# A minibinder against an archaeal CheB-type methylesterase

A small binder on this site has to cover exposed aromatic and aliphatic side chains while accommodating the amides and charges scattered among them. Burying the first kind is generally favorable, but stripping water from the second costs energy unless a partner is supplied. The target is an archaeal chemotaxis response regulator protein-glutamate methylesterase, possibly just one domain of it. Every structure and every effect on binding described here comes from computation, with no laboratory test behind it.

Target sequence: MALNILIAEDNAFTSLQYNRILEKEGHKVVITKDGEECLQKYKDEKKKNMKKSQAEDPFDVVVLDQSMPKKTGKQVANEILKSTPNQRIIFASAYALGSDNSLTENFKDKVEFLQKPFSLKKLVRQIGN

Starting binder, 63 residues: QKLIIIIGEDEDGAWSEAYRPKSDEEFREVAKGFRDFVASNWESMSPEVRAKALAALEEIKKQ

Modelled complex:
Amino acid sequence: MALNILIAEDNAFTSLQYNRILEKEGHKVVITKDGEECLQKYKDEKKKNMKKSQAEDPFDVVVLDQSMPKKTGKQVANEILKSTPNQRIIFASAYALGSDNSLTENFKDKVEFLQKPFSLKKLVRQIGN
Amino acid sequence: QKLIIIIGEDEDGAWSEAYRPKSDEEFREVAKGFRDFVASNWESMSPEVRAKALAALEEIKKQ
């Protein structure tokens, strides 16, 4: 099934890998290089949907890297979930799942997590869930 | 023409794929990203992926 995917990832090599594998799977991918660009793109797409009288989320899934310039993945997720509580978000983080940190505690049951490092196949599988 | 070897690892092992950047600017950005990726992930890479990463870095230097 083809999904509309928004990705926030500042490393050009990593974002190239994500784009190539997900497009090969038939998905539509939008890459953004920092948290500010990601939020702007999300807001712009949400405005387009509102003008068309659509109630749908702007993207089927948003993949957020935690460590990004300008805005962190946590900051981006917080803003998106304020306006779009049901938006599917996959959070890419170096922090171990189950460790005592504010990221996993604040987003428990609200977002999905992929602990870095992860394979491109695992990313594809996670998105397809 | 400039070429970057993209590398990765999955359940079936290490893999690599050739990528041809659209411009010299893209080559520099992706090459920098690759060096940063290797530096940041070296300790978590399998020996097989490490070998492919070193070979790919060497090919970048030749260009």

The binder presents two strands, a loop and a helix to the target. Each design is made from the best one so far, the incumbent, and compared with it.

## The strands beside target Leu120 and Lys121

After W15H, the binder is predicted to gain affinity over the starting design. Trp15, on the second strand, rests against target Leu120, whereas the smaller histidine finds no stable partner. Elsewhere, binder Ile6 picks up target Arg20, and binder Glu11 forms a salt bridge with target Lys121. Any benefit may come from these adjustments, since the loss of a hydrophobic contact hardly explains it. His15 is carried forward.

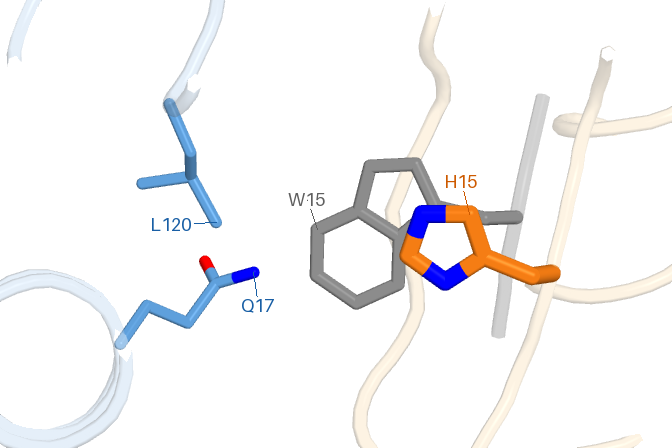
W15H beside target Gln17 and Leu120, with the old side chain in gray, the new one in orange and target residues in blue. Dashes in these pictures mark polar contacts in a single prediction; a bond that most other predictions lack is treated as absent in the text.

The sequence containing D10Y, F34M and S44A binds more tightly in the model. On the first strand, Asp10 gives up its salt bridge to target Lys121, and the tyrosine lies against target Ile21. In the helix, Met34 takes over the phenylalanine's contact with target Phe13, and Ala44 meets target Pro117, which the incumbent's serine does not reliably touch. Binder Ile7 also reaches Phe13. Broader nonpolar burial is a plausible cause, though no single change can take the credit. All three enter the incumbent.

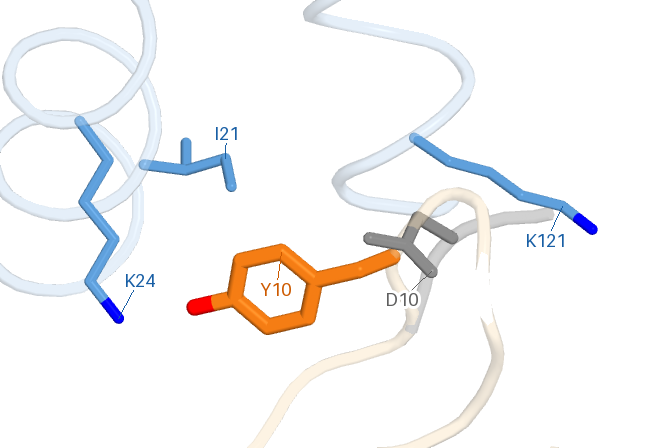
D10Y near target Ile21, Lys24 and Lys121, with the old binder laid onto the new pose.

## Around target Phe13 and Leu16

Incorporating F37Q is expected to leave affinity about the same. Phe37, in the binder's helix, lies against target Phe13 and Gln17. Glutamine still touches Phe13 and hydrogen-bonds to target Thr14 and Gln17, so polar bonds apparently make up for the missing ring. Binder Glu9 gains target Ser119, while binder Ile7 loses Phe13. The incumbent keeps Phe37.

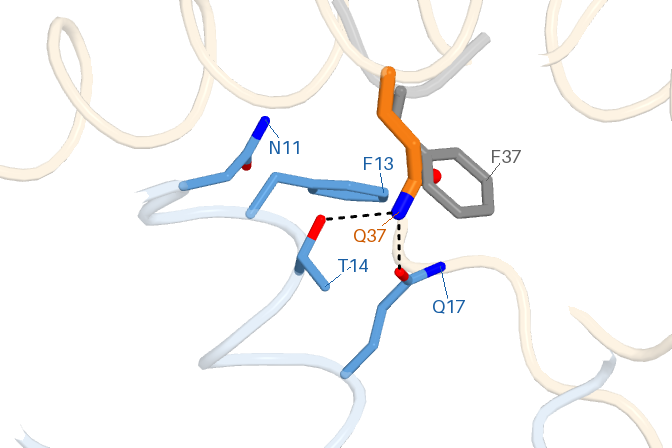
F37Q among target Asn11, Phe13, Thr14 and Gln17.

After Y19E, the binder shows a large predicted loss in affinity. Tyr19, on the second strand, covers target Leu16, and glutamate makes no lasting contact in its place. The first strand's contacts shift too: Ile6 leaves target Leu16 and Arg20, Ile7 trades target Phe13 for Leu120, and Ile5 takes up Leu16. A carboxylate is a poor cover for a leucine, and the ring probably also helps seat the strands. Tyr19 stays.

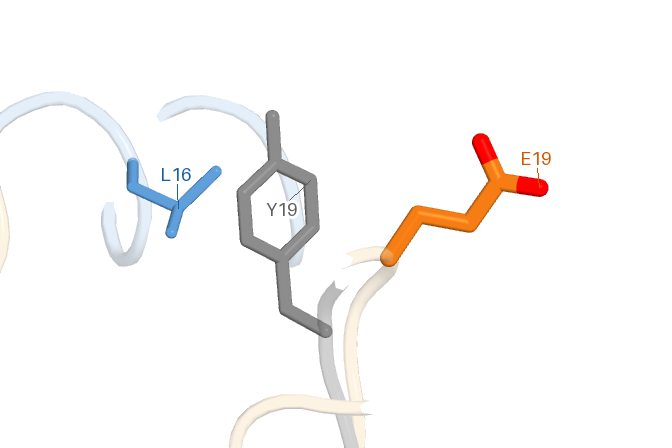
Y19E next to target Leu16.

## The first strand and the helix

The sequence containing E9D is predicted to bind about as tightly as the incumbent. Binder Glu9 makes a main-chain hydrogen bond with target Lys121. The shorter aspartate sits against target Ser119 and Leu120 and hydrogen-bonds to the backbone of Leu120 and Lys121. Binder Tyr10 moves from target Ile21 to Pro117, binder Ile6 gains target Phe13, and binder Glu11 loses a salt bridge to target Arg125. The exchanges seem to cancel, and Glu9 is retained.

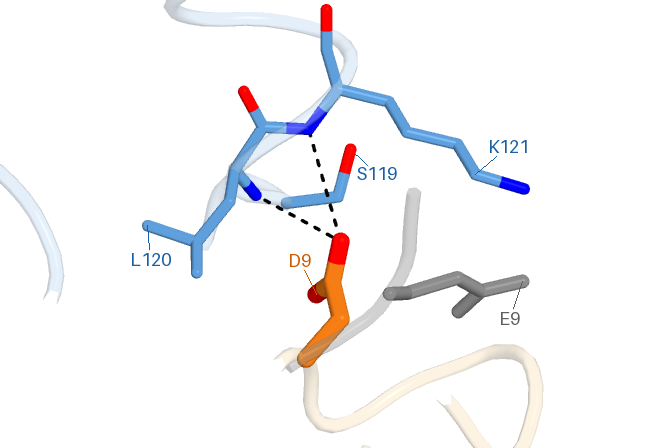
E9D alongside target Ser119, Leu120 and Lys121.

Incorporating F37L reduces the computed affinity. Leucine keeps the contact with target Phe13 but loses target Gln17. Phenylalanine and glutamine both engage Gln17, by different chemistry, which suggests that reaching across both residues matters more here than hydrophobicity alone. The change is dropped.

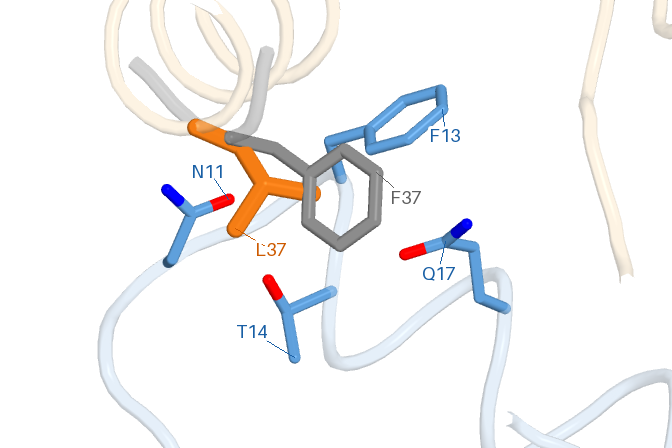
F37L with target Asn11, Phe13, Thr14 and Gln17.

After E9S, E17D and M34V, the binder is expected to lose affinity. Ser9 only grazes target Phe118, Ser119 and Leu120, without the main-chain bond that Glu9 makes to Lys121. Asp17, on the second strand, preserves the salt bridge to target Arg20, and Val34 still meets target Phe13. Binder Ile6 gains Phe13, but Tyr10 loses target Ile21 and Val30 loses target Ala12. Three shorter side chains may loosen the fit, though their effects cannot be separated. None is kept.

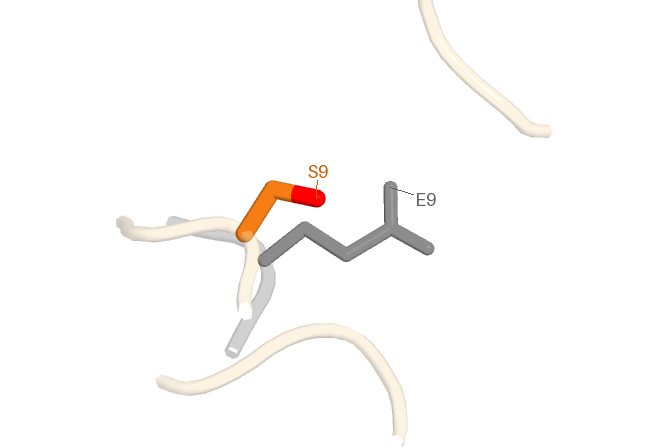
E9S, with the old binder laid onto the new pose and no target residue near enough to draw.

The sequence containing D36M binds with essentially unchanged tightness in the model. Aspartate and methionine alike merely brush target Asn11, so this helix position seems to offer little surface to bury. Binder Asn41 gains target Pro117 and binder Ile7 loses target Phe13. The incumbent stands.

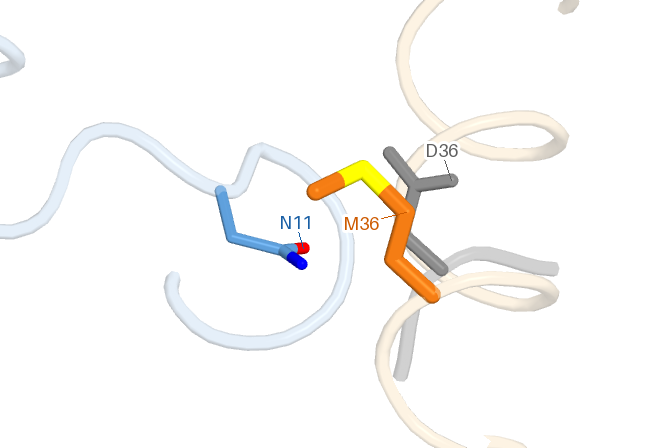
D36M near target Asn11.

## The second strand and the adjoining loop

Incorporating H15W is predicted to boost affinity. Where histidine has no settled contact, the indole now spreads across target Gln17, Arg20, Ile21 and Leu120. Binder Glu9 engages target Ser119 and makes a main-chain bond with Leu120, and binder Ile6 exchanges Arg20 for target Phe13. The salt bridge from binder Glu11 to target Arg125 is lost.

This reverses the first change, yet both steps are favored. In the starting design tryptophan engages only Leu120. With Tyr10, Met34 and Ala44 present it finds a much broader seat, so its value appears to depend on the rest of the binder. Trp15 joins the incumbent.

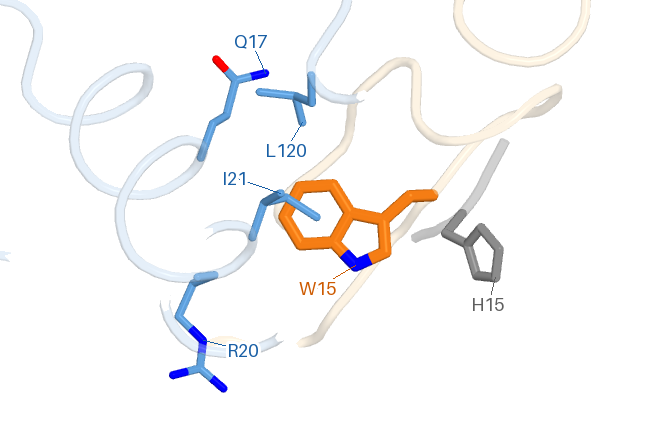
H15W against target Gln17, Arg20, Ile21 and Leu120.

After E11D, the binder's predicted affinity is on a par with the incumbent's. Glu11, in the loop, now sits near the like charge of target Glu25, while aspartate lies against target Lys121 and forms a salt bridge with it. However, binder Asp12 loses its own bridge to that lysine, and binder Tyr10 loses a hydrogen bond to Glu25. The ion pair has in effect passed between neighbors, which may be why nothing is gained. Glu11 remains.

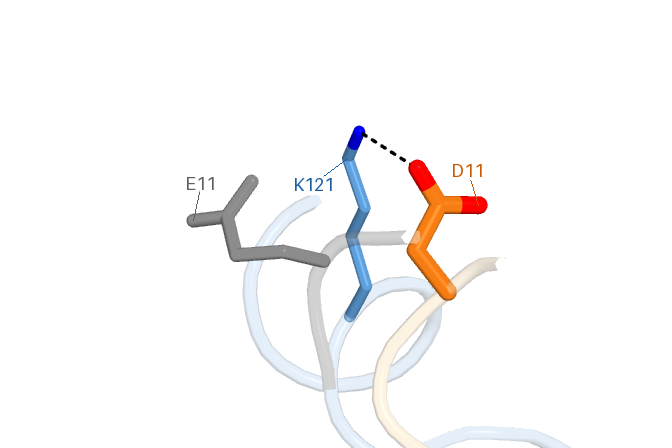
E11D beside target Lys121.

The sequence containing E11D, S16A and A44S is also expected to bind about as tightly as the incumbent. Asp11 again takes over target Lys121, with the same losses at binder Asp12 and Tyr10. Position 16 of the binder has no consistent contact as either residue, and Ser44 touches target Pro117 as alanine does. This hints that Ala44 is not essential to the earlier three-change gain. The set is not adopted.

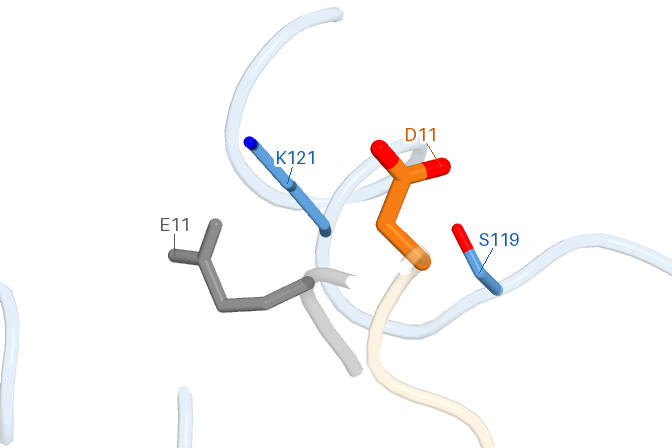
E11D near target Ser119 and Lys121, with the old binder laid onto the new pose.

## The helix and the strands flanking it

Incorporating E29A makes no appreciable difference to the computed affinity. Either side chain only skims target Ala12, so the charge at this helix position probably contributes little. Glu29 is kept.

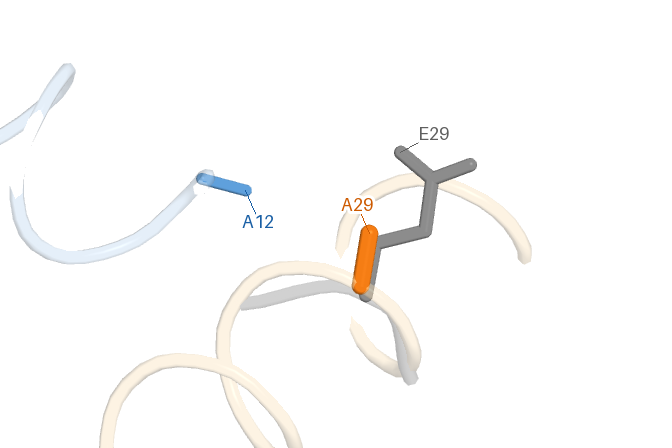
E29A next to target Ala12.

After W15Q, G33W and F37S, the binder shows a large predicted loss in affinity, and the model cannot place it reliably on the target. The set removes the indole spanning target Gln17, Arg20, Ile21 and Leu120, along with the ring against target Phe13 and Gln17. It also puts a bulky side chain at Gly33, whose backbone hydrogen-bonds to target Asn11. Lost packing and crowding are both plausible, but without a trustworthy pose neither can be singled out. The incumbent is unchanged.

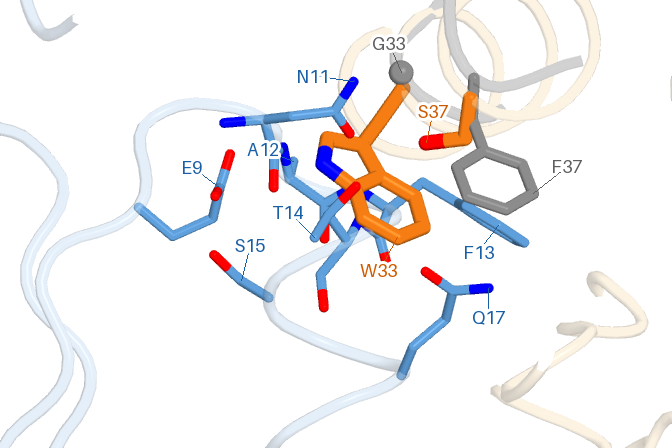
G33W and F37S near target Asn11, Ala12, Phe13, Thr14 and Gln17, with the variant laid onto the earlier design's pose.

The sequence containing S16A alone is predicted to match the incumbent in tightness. Neither side chain holds a target contact, consistent with the alternation along a strand that points a residue away from its neighbors, here binder Trp15 and Glu17. Ser16 stays.

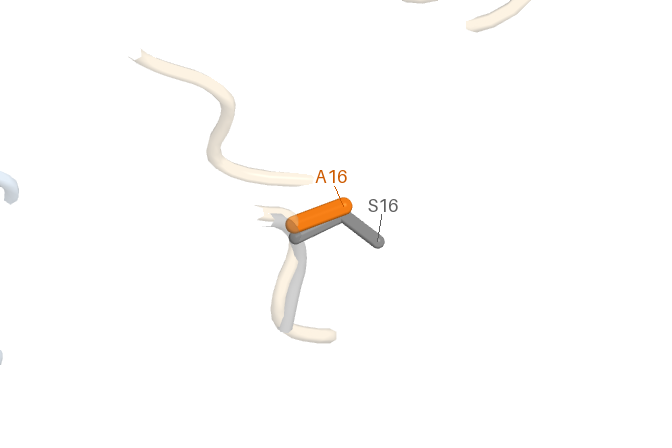
S16A, with no target residue near enough to draw.

Incorporating E29Y, M34A and N41L sharply reduces the predicted affinity and leaves the binding pose uncertain. In the incumbent, Glu29 and Asn41 just brush target Ala12 and Pro117, respectively, while Met34 presses on target Phe13. Alanine could leave a cavity there, or the larger residues could disturb the helix's approach, but there are no dependable new contacts to decide between these. All three are discarded.

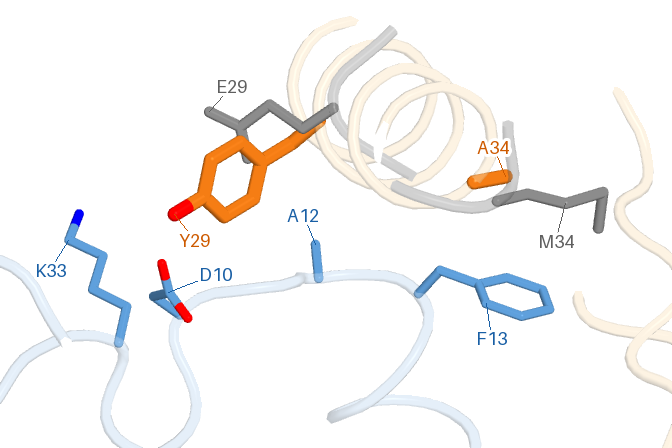
M34A and E29Y near target Asp10, Ala12, Phe13 and Lys33.

After I6D, the binder is expected to lose affinity. Ile6 nestles among target Phe13, Leu16 and Gln17, and aspartate holds none of them. Farther along the strand, Glu9 loses its main-chain bond to target Leu120, and Tyr10 loses target Ile21 and Glu25. A charge in this largely nonpolar spot seems to unsettle the strand as a whole. Ile6 is retained.

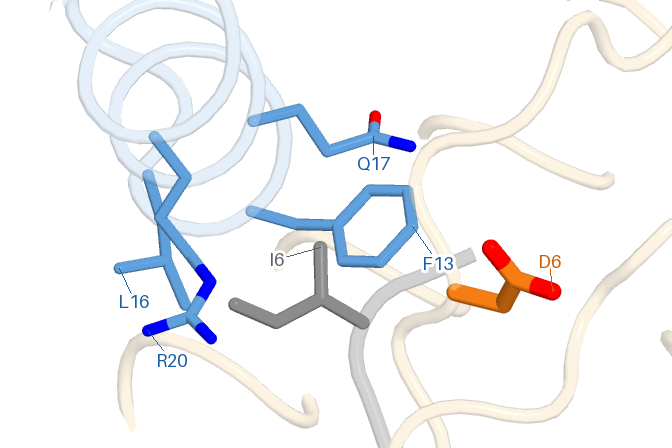
I6D among target Phe13, Leu16, Gln17 and Arg20.

## What this target wants from a binder

The best design is the incumbent established by H15W, which differs from the start by D10Y, F34M and S44A. It is predicted to bind far better than the starting design, and its interface is modelled with confidence.

Final sequence: QKLIIIIGEYEDGAWSEAYRPKSDEEFREVAKGMRDFVASNWEAMSPEVRAKALAALEEIKKQ

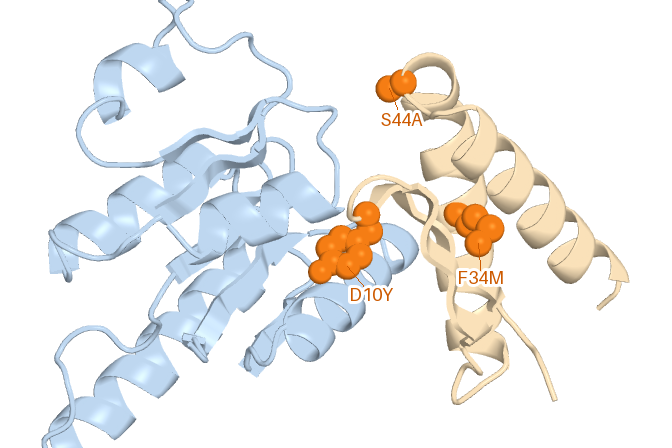
The final complex, with the target in pale blue, the binder in pale orange and the side chains that differ from the start as orange spheres.

The predictions favor a continuous nonpolar cover over target Phe13 and Leu16, supplied by binder Ile6, Ile7, Tyr19, Val30, Met34 and Phe37. Single changes support a hydrophobic side chain at position 6 and a ring such as tyrosine at 19. Position 37 appears to need a residue that reaches both target Phe13 and Gln17, and phenylalanine or glutamine serves.

Over target Ile21 and Leu120, the favored arrangement pairs binder Tyr10 with Trp15, although tryptophan is preferred only in the later background. Main-chain hydrogen bonds link binder Ile7, Glu9 and Gly33 to target Gln17, Leu120 and Asn11, respectively. Binder Asp12 and Glu17 provide acidic partners for target Lys121 and Arg20, and Tyr10 hydrogen-bonds to target Glu25.

The modest substitutions tried at binder positions 9, 11, 16, 29, 36 and 44 are tolerated in the near-neutral designs without any predicted gain. The predictions argue against acids at 6 or 19 and leucine at 37. They also disfavor the combinations that shrink side chains facing target Phe13, especially those that add bulk elsewhere on the helix.